# Side-chain replacements in a minibinder against a Paenibacillus AraC-type DNA-binding protein

The target is an AraC-type DNA-binding protein from Paenibacillus; the sequence used may be one domain of it.

Target sequence: MLMTLMRETGLLQEESASVPGGNVPESPAMLRAKKYLDHHYKDRITLDTLQDISGISKFHLIRMFTETYHLAPHAYQNLLRINYAKEQLLQGKTSADVAAESGFYDQSHFTRAFAGCVGTTPLRYAKAASS

Starting binder sequence: SELLEYLRENGPVQTLIELLTDADEEHREKGISPEEALRRLREDAASNSGDEFARVAAAFFSNKEALERFVEKHADKFTPEERALLEKVIEAI

This is the structural model for those sequences.
Amino acid sequence: MLMTLMRETGLLQEESASVPGGNVPESPAMLRAKKYLDHHYKDRITLDTLQDISGISKFHLIRMFTETYHLAPHAYQNLLRINYAKEQLLQGKTSADVAAESGFYDQSHFTRAFAGCVGTTPLRYAKAASS
Amino acid sequence: SELLEYLRENGPVQTLIELLTDADEEHREKGISPEEALRRLREDAASNSGDEFARVAAAFFSNKEALERFVEKHADKFTPEERALLEKVIEAI
């Protein structure tokens, strides 16, 4: 449901992978959390790490991050991973390689997350793009 | 505004899923049981009792029936993957 909404609103369209920079102001705490995700999204990132980076509780962080960027922190991280994955698939890399390089713990996890965000499997996406 | 209304209505669901996703990944990395990961999440929520969502999380992760009712009430808002995670959590309580 959330991933479908993101796709319909253009957050996951073929344009830039970044979350839209709307009129919602970013607090310094939110900017720190977002920058950490932007630079480390291929790594495992816990809410405890984001709590330490932002200086606010992980429970408050989830709410503020979602209000600011319209996505929860792990959903935002997965968006970054999926957008990276789309680029790698277009370069002809296999789904197995792309899953590992994007930071997913296995190909099944990658395939489900990709299909949820993009609306088609990695294999079908790569085939459609290579025509 | 429709997007903001949707996010507001689904805020508690997203908070629950985010917390559970983090706990599920922690149990995989550290090799702890799902029950232990859930226990740690409940302790974290309790120590943040000033936060409304922390109080809601603590209540849900300590009460199987309350979590089941919440999941049933919001069933149309979960993906199959999120539903599977919630069922795993309910079993661990």

Every structure and every outcome below is a model's prediction; nothing here has been measured in an experiment.

## 1. Y6R, D44Q, K77A and E81R

Together, these four replacements are predicted to impair binding severely, so the starting design remains the parent sequence. In it, binder residues D44 (helix 4) and E81 (helix 7) form salt bridges with target residues K58 and R112, while Y6 and K77 have no steady contact. The mutant has no reliable modelled placement. Q44 gives up a negative charge and R81 sets positive against positive, which probably hurts, though the four effects cannot be separated.

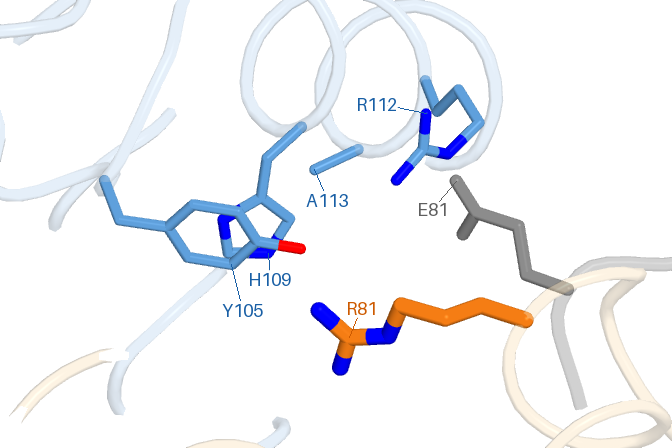
Close-up of E81R laid onto the earlier design's pose, with the old side chain gray, the new one orange and target residues Y105, H109, R112 and A113 blue. The close-ups each come from a single predicted structure, whose polar contacts are dashed; the text counts only contacts that most of the models share.

## 2. T15N, N48L, F53W and F78L

Predicted affinity falls sharply for this mutant, and the parent sequence is unchanged. Before the change, T15 (helix 2) rests on the target's I62, N48 (a loop) on F59 and F53 (helix 5) on R63; F78 touches nothing steadily. No trustworthy pose emerges afterwards. N15 is more polar than threonine, a likely poor match for I62, but the blame cannot be assigned among the four.

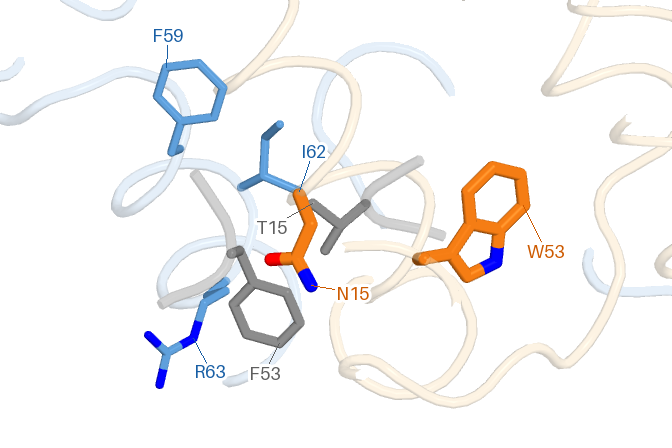
Close-up of F53W and T15N laid onto the earlier design's pose, with target residues F59, I62 and R63.

## 3. E18S, F53S and E81Q

The predicted effect is negative, and the parent sequence stands. In the parent, E18 (helix 2) lies against L47, I62, A72, P73 and H74 of the target and hydrogen-bonds to both the side chain and the backbone of H74. F53 contacts R63, and E81 pairs with R112. The model cannot place the mutant with confidence. Two negative charges disappear and two side chains shrink, so lost charge pairing and lost contact are both plausible causes.

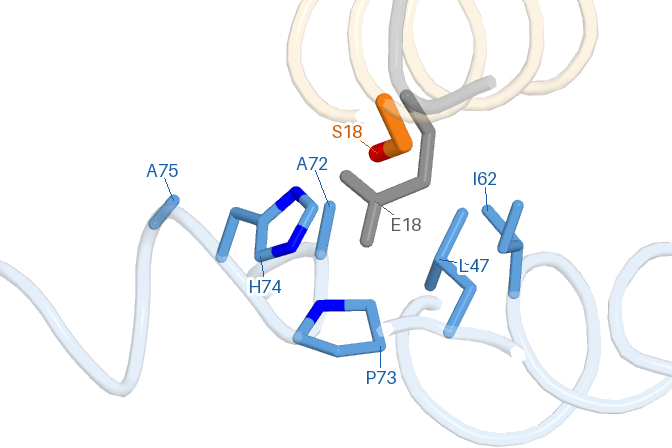
Close-up of E18S, with target residues L47, I62, A72, P73, H74 and A75.

## 4. G11M, T15V and R69A

The modelled interaction gets stronger, and this mutant becomes the parent sequence. M11, in the loop before helix 2, now reaches the target's T66, where glycine had no steady contact. V15 keeps its place against I62, and position 69 (helix 6) is free of steady contact before and after. The pose shifts, and E81 no longer lies against R112. The added apolar surface at 11 and 15 may help, but the three replacements are not tested apart.

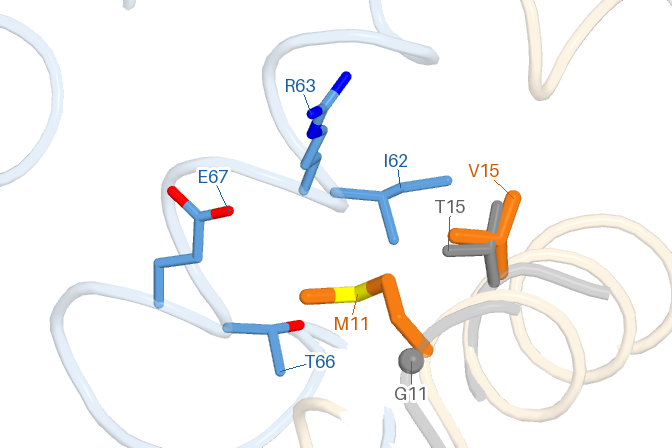
Close-up of T15V and G11M, with target residues I62, R63, T66 and E67.

## 5. D51L, F53W, D76K and K77L

This combination is predicted to diminish binding by a wide margin; the parent sequence carries on. D51 (a loop) contacts the target's H60 and F53 contacts R63, while D76 and K77 (helix 6) only graze M1. None of these contacts can be traced in the mutant, whose placement is uncertain. Leucine at 51 swaps a charged side chain for an apolar one beside a polar histidine, a possible but unisolated cause.

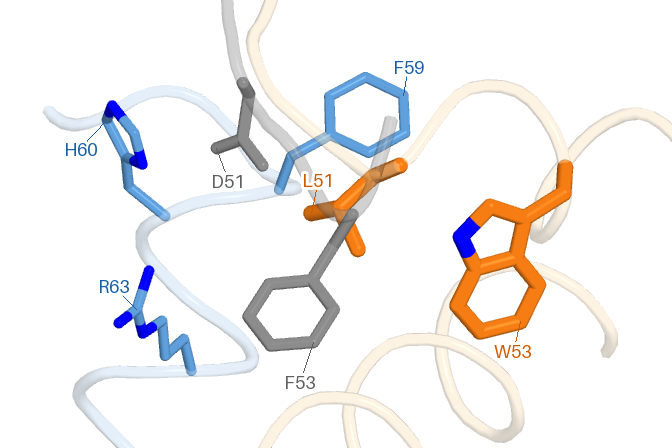
Close-up of D51L and F53W laid onto the earlier design's pose, with target residues F59, H60 and R63.

## 6. M11L, E18R, R28L and F53N

Predicted affinity drops steeply, leaving the parent sequence in place. Its M11 contacts T66, E18 holds H74 by hydrogen bonds, R28 (helix 3) lies on Y105 and F53 on R63. The mutant yields no dependable pose. R18 reverses the charge at a position close to H74 and not far from R44, which probably contributes, but any of the four could matter.

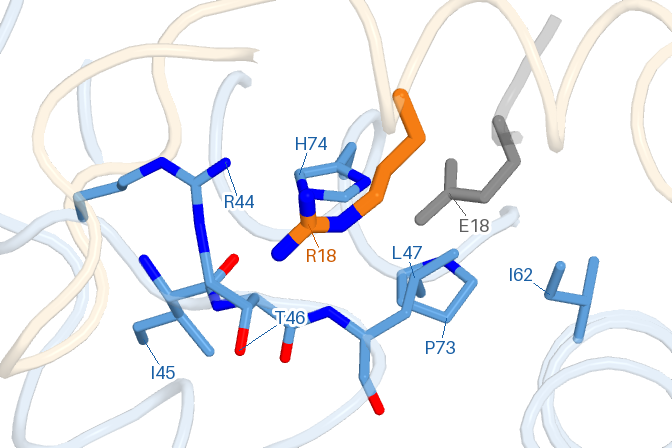
Close-up of E18R laid onto the earlier design's pose, with target residues R44, I45, T46, L47, I62, P73 and H74.

## 7. E18D, E25D, N48H and F53D

The predicted effect is positive, and all four replacements pass into the new parent sequence. D53 gains a salt bridge with the target's R63 and a hydrogen bond to H60, and also touches F59; the former phenylalanine only lay against R63. D18 keeps I62, A72, P73 and H74 but loses L47, and hydrogen-bonds to the backbone of H74 and A75. H48 stays on F59. D25 (helix 3) trades a salt bridge with R44 for a faint contact. A negative charge facing R63 is the likeliest benefit, though not an isolated one.

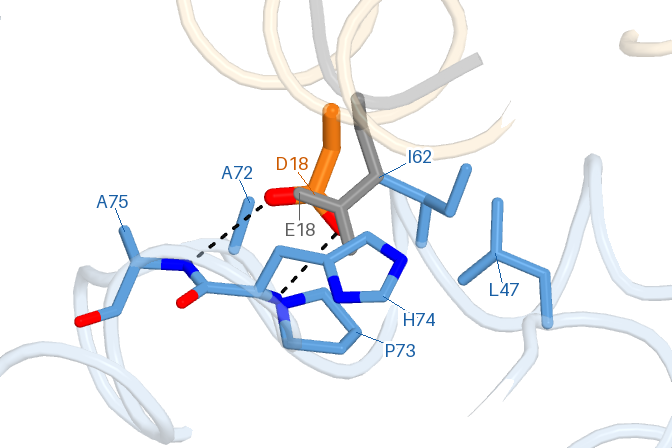
Close-up of E18D, with target residues L47, I62, A72, P73, H74 and A75.

## 8. A54G

This single replacement is predicted to impair binding, so the parent sequence does not change. A54, in helix 5, sits against the target's F59; G54 scarcely reaches it, and L41 loses F59 as well. Glycine lacks alanine's methyl group, so the loss of a small apolar contact probably explains at least part of the decline.

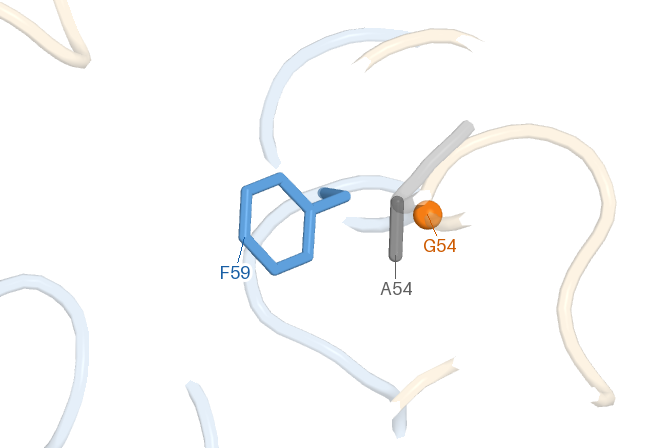
Close-up of A54G, with target residue F59.

## 9. T21S

Alone, this replacement brings a large fall in predicted affinity, and the parent sequence is retained. T21 (helix 2) lies against the target's H74, whereas S21 only skims it. The pose also shifts: D18 loses its hydrogen bond to the backbone of A75, H48 moves from F59 to S57, and K30 comes near the like-charged R44. Serine is smaller by one methyl group, but that alone hardly accounts for so large a drop.

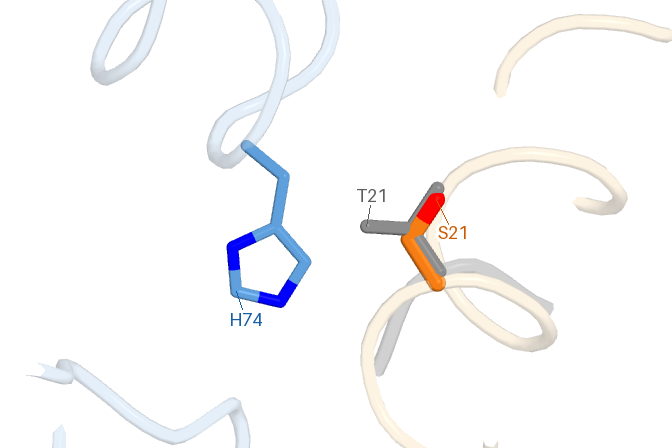
Close-up of T21S, with target residue H74.

## 10. D18G, K77Y and E82R

The modelled interaction gets much weaker, and the parent sequence holds. Only D18 has steady contacts beforehand: it touches I62, A72, P73 and H74 and hydrogen-bonds to the backbone of H74 and A75. K77 (helix 6) and E82 (helix 7) have none. The mutant cannot be placed reliably. Glycine has no side chain to keep D18's contacts, a likely factor, although the other two replacements are not excluded.

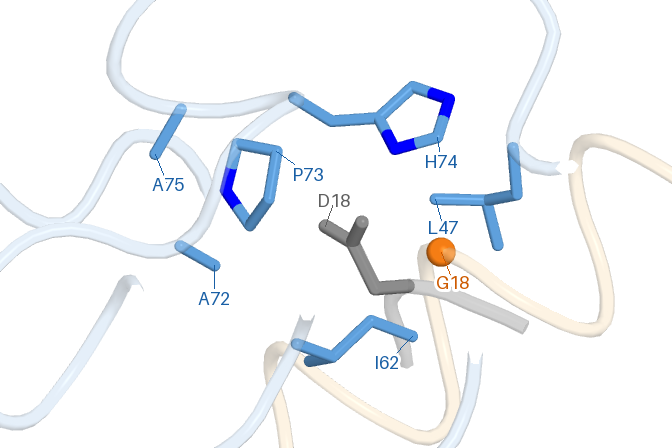
Close-up of D18G, with target residues L47, I62, A72, P73, H74 and A75.

## 11. Q14D, V15D and D18M

For this trio in helix 2, predicted affinity falls, and the parent sequence remains. The binder settles in a different pose. D14 exchanges contact with T66 for a hydrogen bond to N78; D15 keeps I62, loses R63 and gains a hydrogen bond to H74; M18 touches L47 and H74 but has lost its backbone hydrogen bonds. Methionine cannot replace those bonds through its side chain, which may outweigh the new ones, though the shares are unknown.

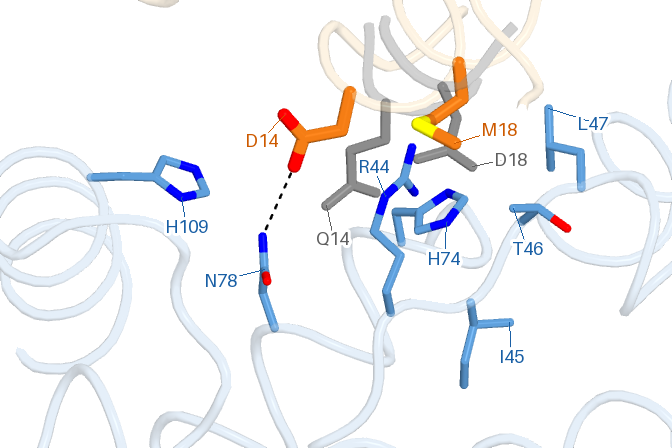
Close-up of D18M and Q14D, the old binder laid onto the new pose, with target residues R44, I45, T46, L47, H74, N78 and H109.

## 12. D22E

The outcome is negative here too: binding is predicted to weaken, and the parent sequence keeps D22. This loop residue hydrogen-bonds to the backbone of L47 and to H74. E22 retains both bonds and adds contact with T46, but its charge lies near that of D48. Elsewhere, D18 loses its bond to the A75 backbone and H48 leaves F59. Glutamate has the same charge but is longer, so the extra length may disturb the fit.

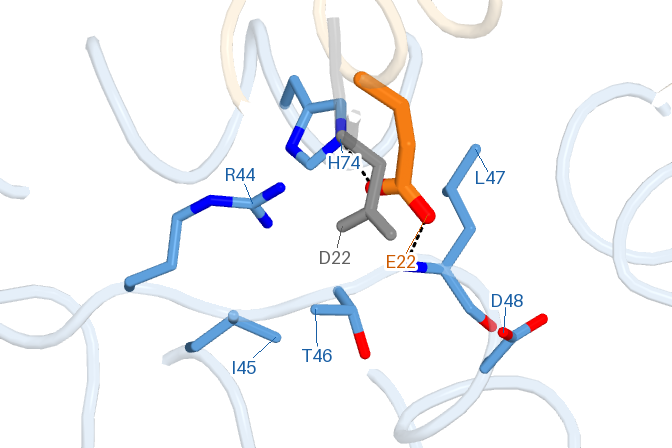
Close-up of D22E, with target residues R44, I45, T46, L47, D48 and H74.

## 13. A45W

Tryptophan at this position is predicted to diminish binding strongly, and the parent sequence is kept. A45, in helix 4, rests on the target's F59. After the replacement, no confident placement is found. Tryptophan is aromatic, like F59, but far larger than alanine, and its bulk probably does not fit the space available.

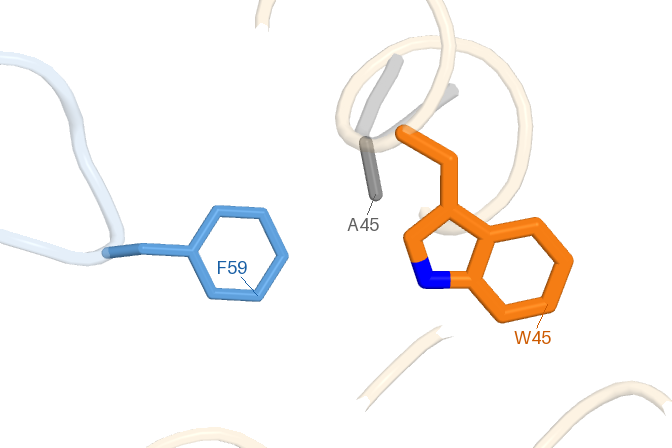
Close-up of A45W, with target residue F59.

## 14. A45E

The same position with glutamate is predicted to improve binding, and the mutant becomes the parent sequence. E45 makes no steady contact with the target, so even alanine's contact with F59 is gone. The whole binder adopts a different pose. The gain therefore comes with a rearrangement, and the contacts at position 45 do not explain it.

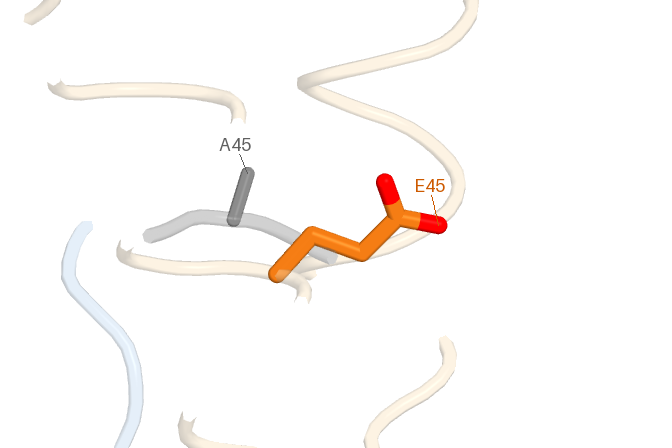
Close-up of A45E, the old binder laid onto the new pose, with no target residue close enough to be drawn.

## 15. P12L, L19I and D44V

Predicted affinity falls heavily, and the parent sequence is untouched. In its new pose, L19 (helix 2) lies against K58, F59 and I62, while D44 touches S57 and K58 and hydrogen-bonds to the backbone of K58. P12 has no steady contact. The mutant has no clear pose. Valine removes D44's charge and hydrogen bond, a probable cause, but this combination cannot show which replacement matters.

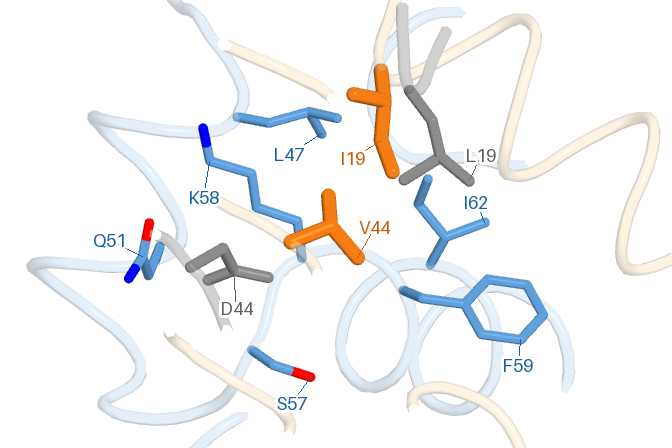
Close-up of D44V and L19I laid onto the earlier design's pose, with target residues L47, Q51, S57, K58, F59 and I62.

## 16. D44V

On its own, this replacement is predicted to impair binding greatly; the parent sequence retains D44. The contacts with S57 and K58, including the hydrogen bond to the K58 backbone, can no longer be placed with confidence. Valine is uncharged and its side chain cannot hydrogen-bond, so it is likely a poor partner for lysine.

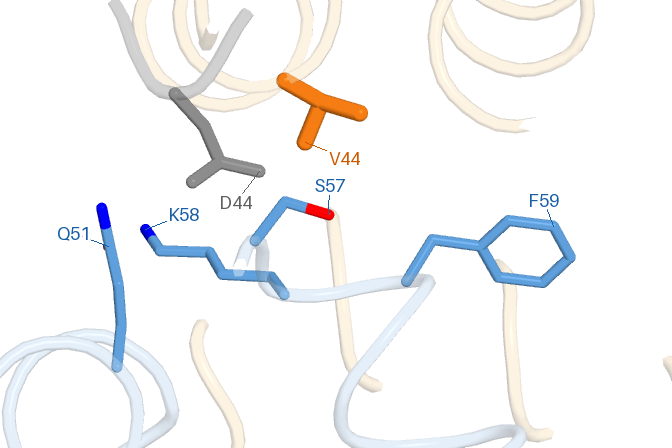
Close-up of D44V laid onto the earlier design's pose, with target residues Q51, S57, K58 and F59.

## 17. L19I

This lone replacement also has a strongly negative predicted effect, and L19 stays in the parent sequence. I19 still touches F59 and I62 but loses K58. The pose shifts, D18 regains contact with A72 and H74, and D22 loses its hydrogen bonds to L47 and D48. Isoleucine is equally apolar but differently shaped, so shape rather than polarity is the likelier problem.

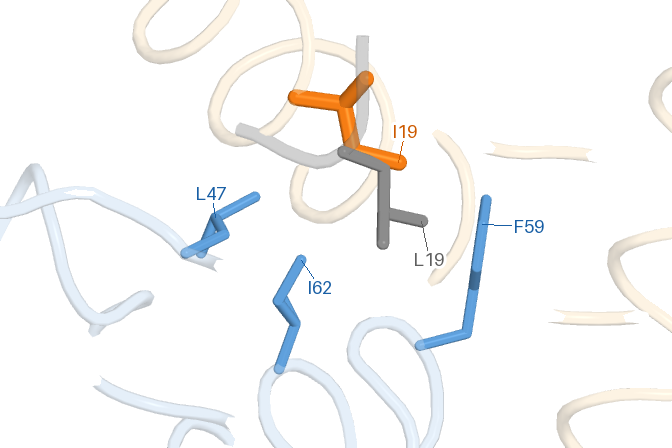
Close-up of L19I, the old binder laid onto the new pose, with target residues L47, F59 and I62.

## 18. P12L, L19I and E87Q

Predicted affinity again falls far, and the parent sequence is not replaced. I19 now only brushes I62, and L12 gains no more than a light touch on F59. E87 (helix 7) has no steady contact before or after. D22 again loses its bonds to L47 and D48. Since L19I is harmful alone in the model, it probably accounts for much of this result; the other two remain unresolved.

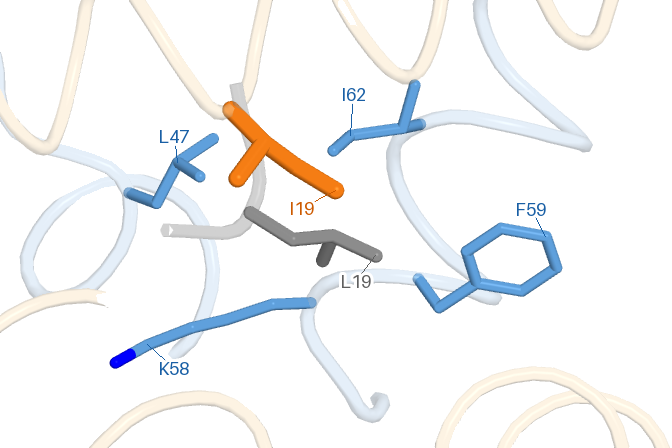
Close-up of L19I, with target residues L47, K58, F59 and I62.

## The best design and what this target wants

The best predicted design is the A45E mutant, which also carries G11M, T15V, R69A, E18D, E25D, N48H and F53D. It is predicted to bind far better than the starting design, in a confidently modelled pose.

Final binder sequence: SELLEYLRENMPVQVLIDLLTDADDEHREKGISPEEALRRLREDEASHSGDEDARVAAAFFSNKEALEAFVEKHADKFTPEERALLEKVIEAI

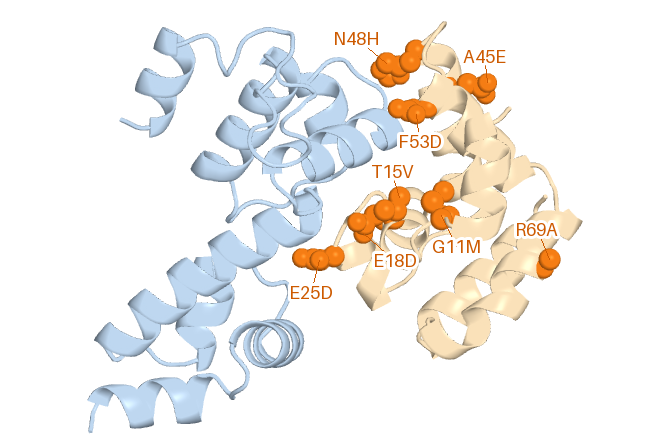
The whole final complex, target pale blue and binder pale orange, with the side chains that differ from the start as orange spheres.

The predictions favor an apolar core ringed by acidic side chains. The core is the target's F59 and I62, met by L3, L7, M11, V15, L19 and A57 of the binder. Position 19 wants leucine specifically, since isoleucine alone is costly. Position 54 favors alanine over glycine, and position 21 threonine over serine.

Around the core, the target offers K58, R44, R63, R81 and R112. D44 should stay acidic: valine alone is strongly unfavorable. D22 serves L47, T46 and K58, and glutamate is a poorer substitute. D53 pairs with R63; aspartate arrived there in a successful group, while tryptophan, serine and asparagine appear only in failed ones. D24, D25, E26 and E29 supply further acidic partners in the final model.

Some lessons are less certain. Position 18 fares best with an acidic residue, but it was never changed alone, and D18 has no listed contact in the final pose. H48 and D51 contact the polar stretch around S57, yet their separate value is untested. Position 45 accepts glutamate and rejects tryptophan, for reasons the contacts do not reveal.

What to avoid, on these predictions, is removing acidic groups that face lysine or arginine, trimming small apolar contacts near F59, and forcing large aromatic bulk into helix 4.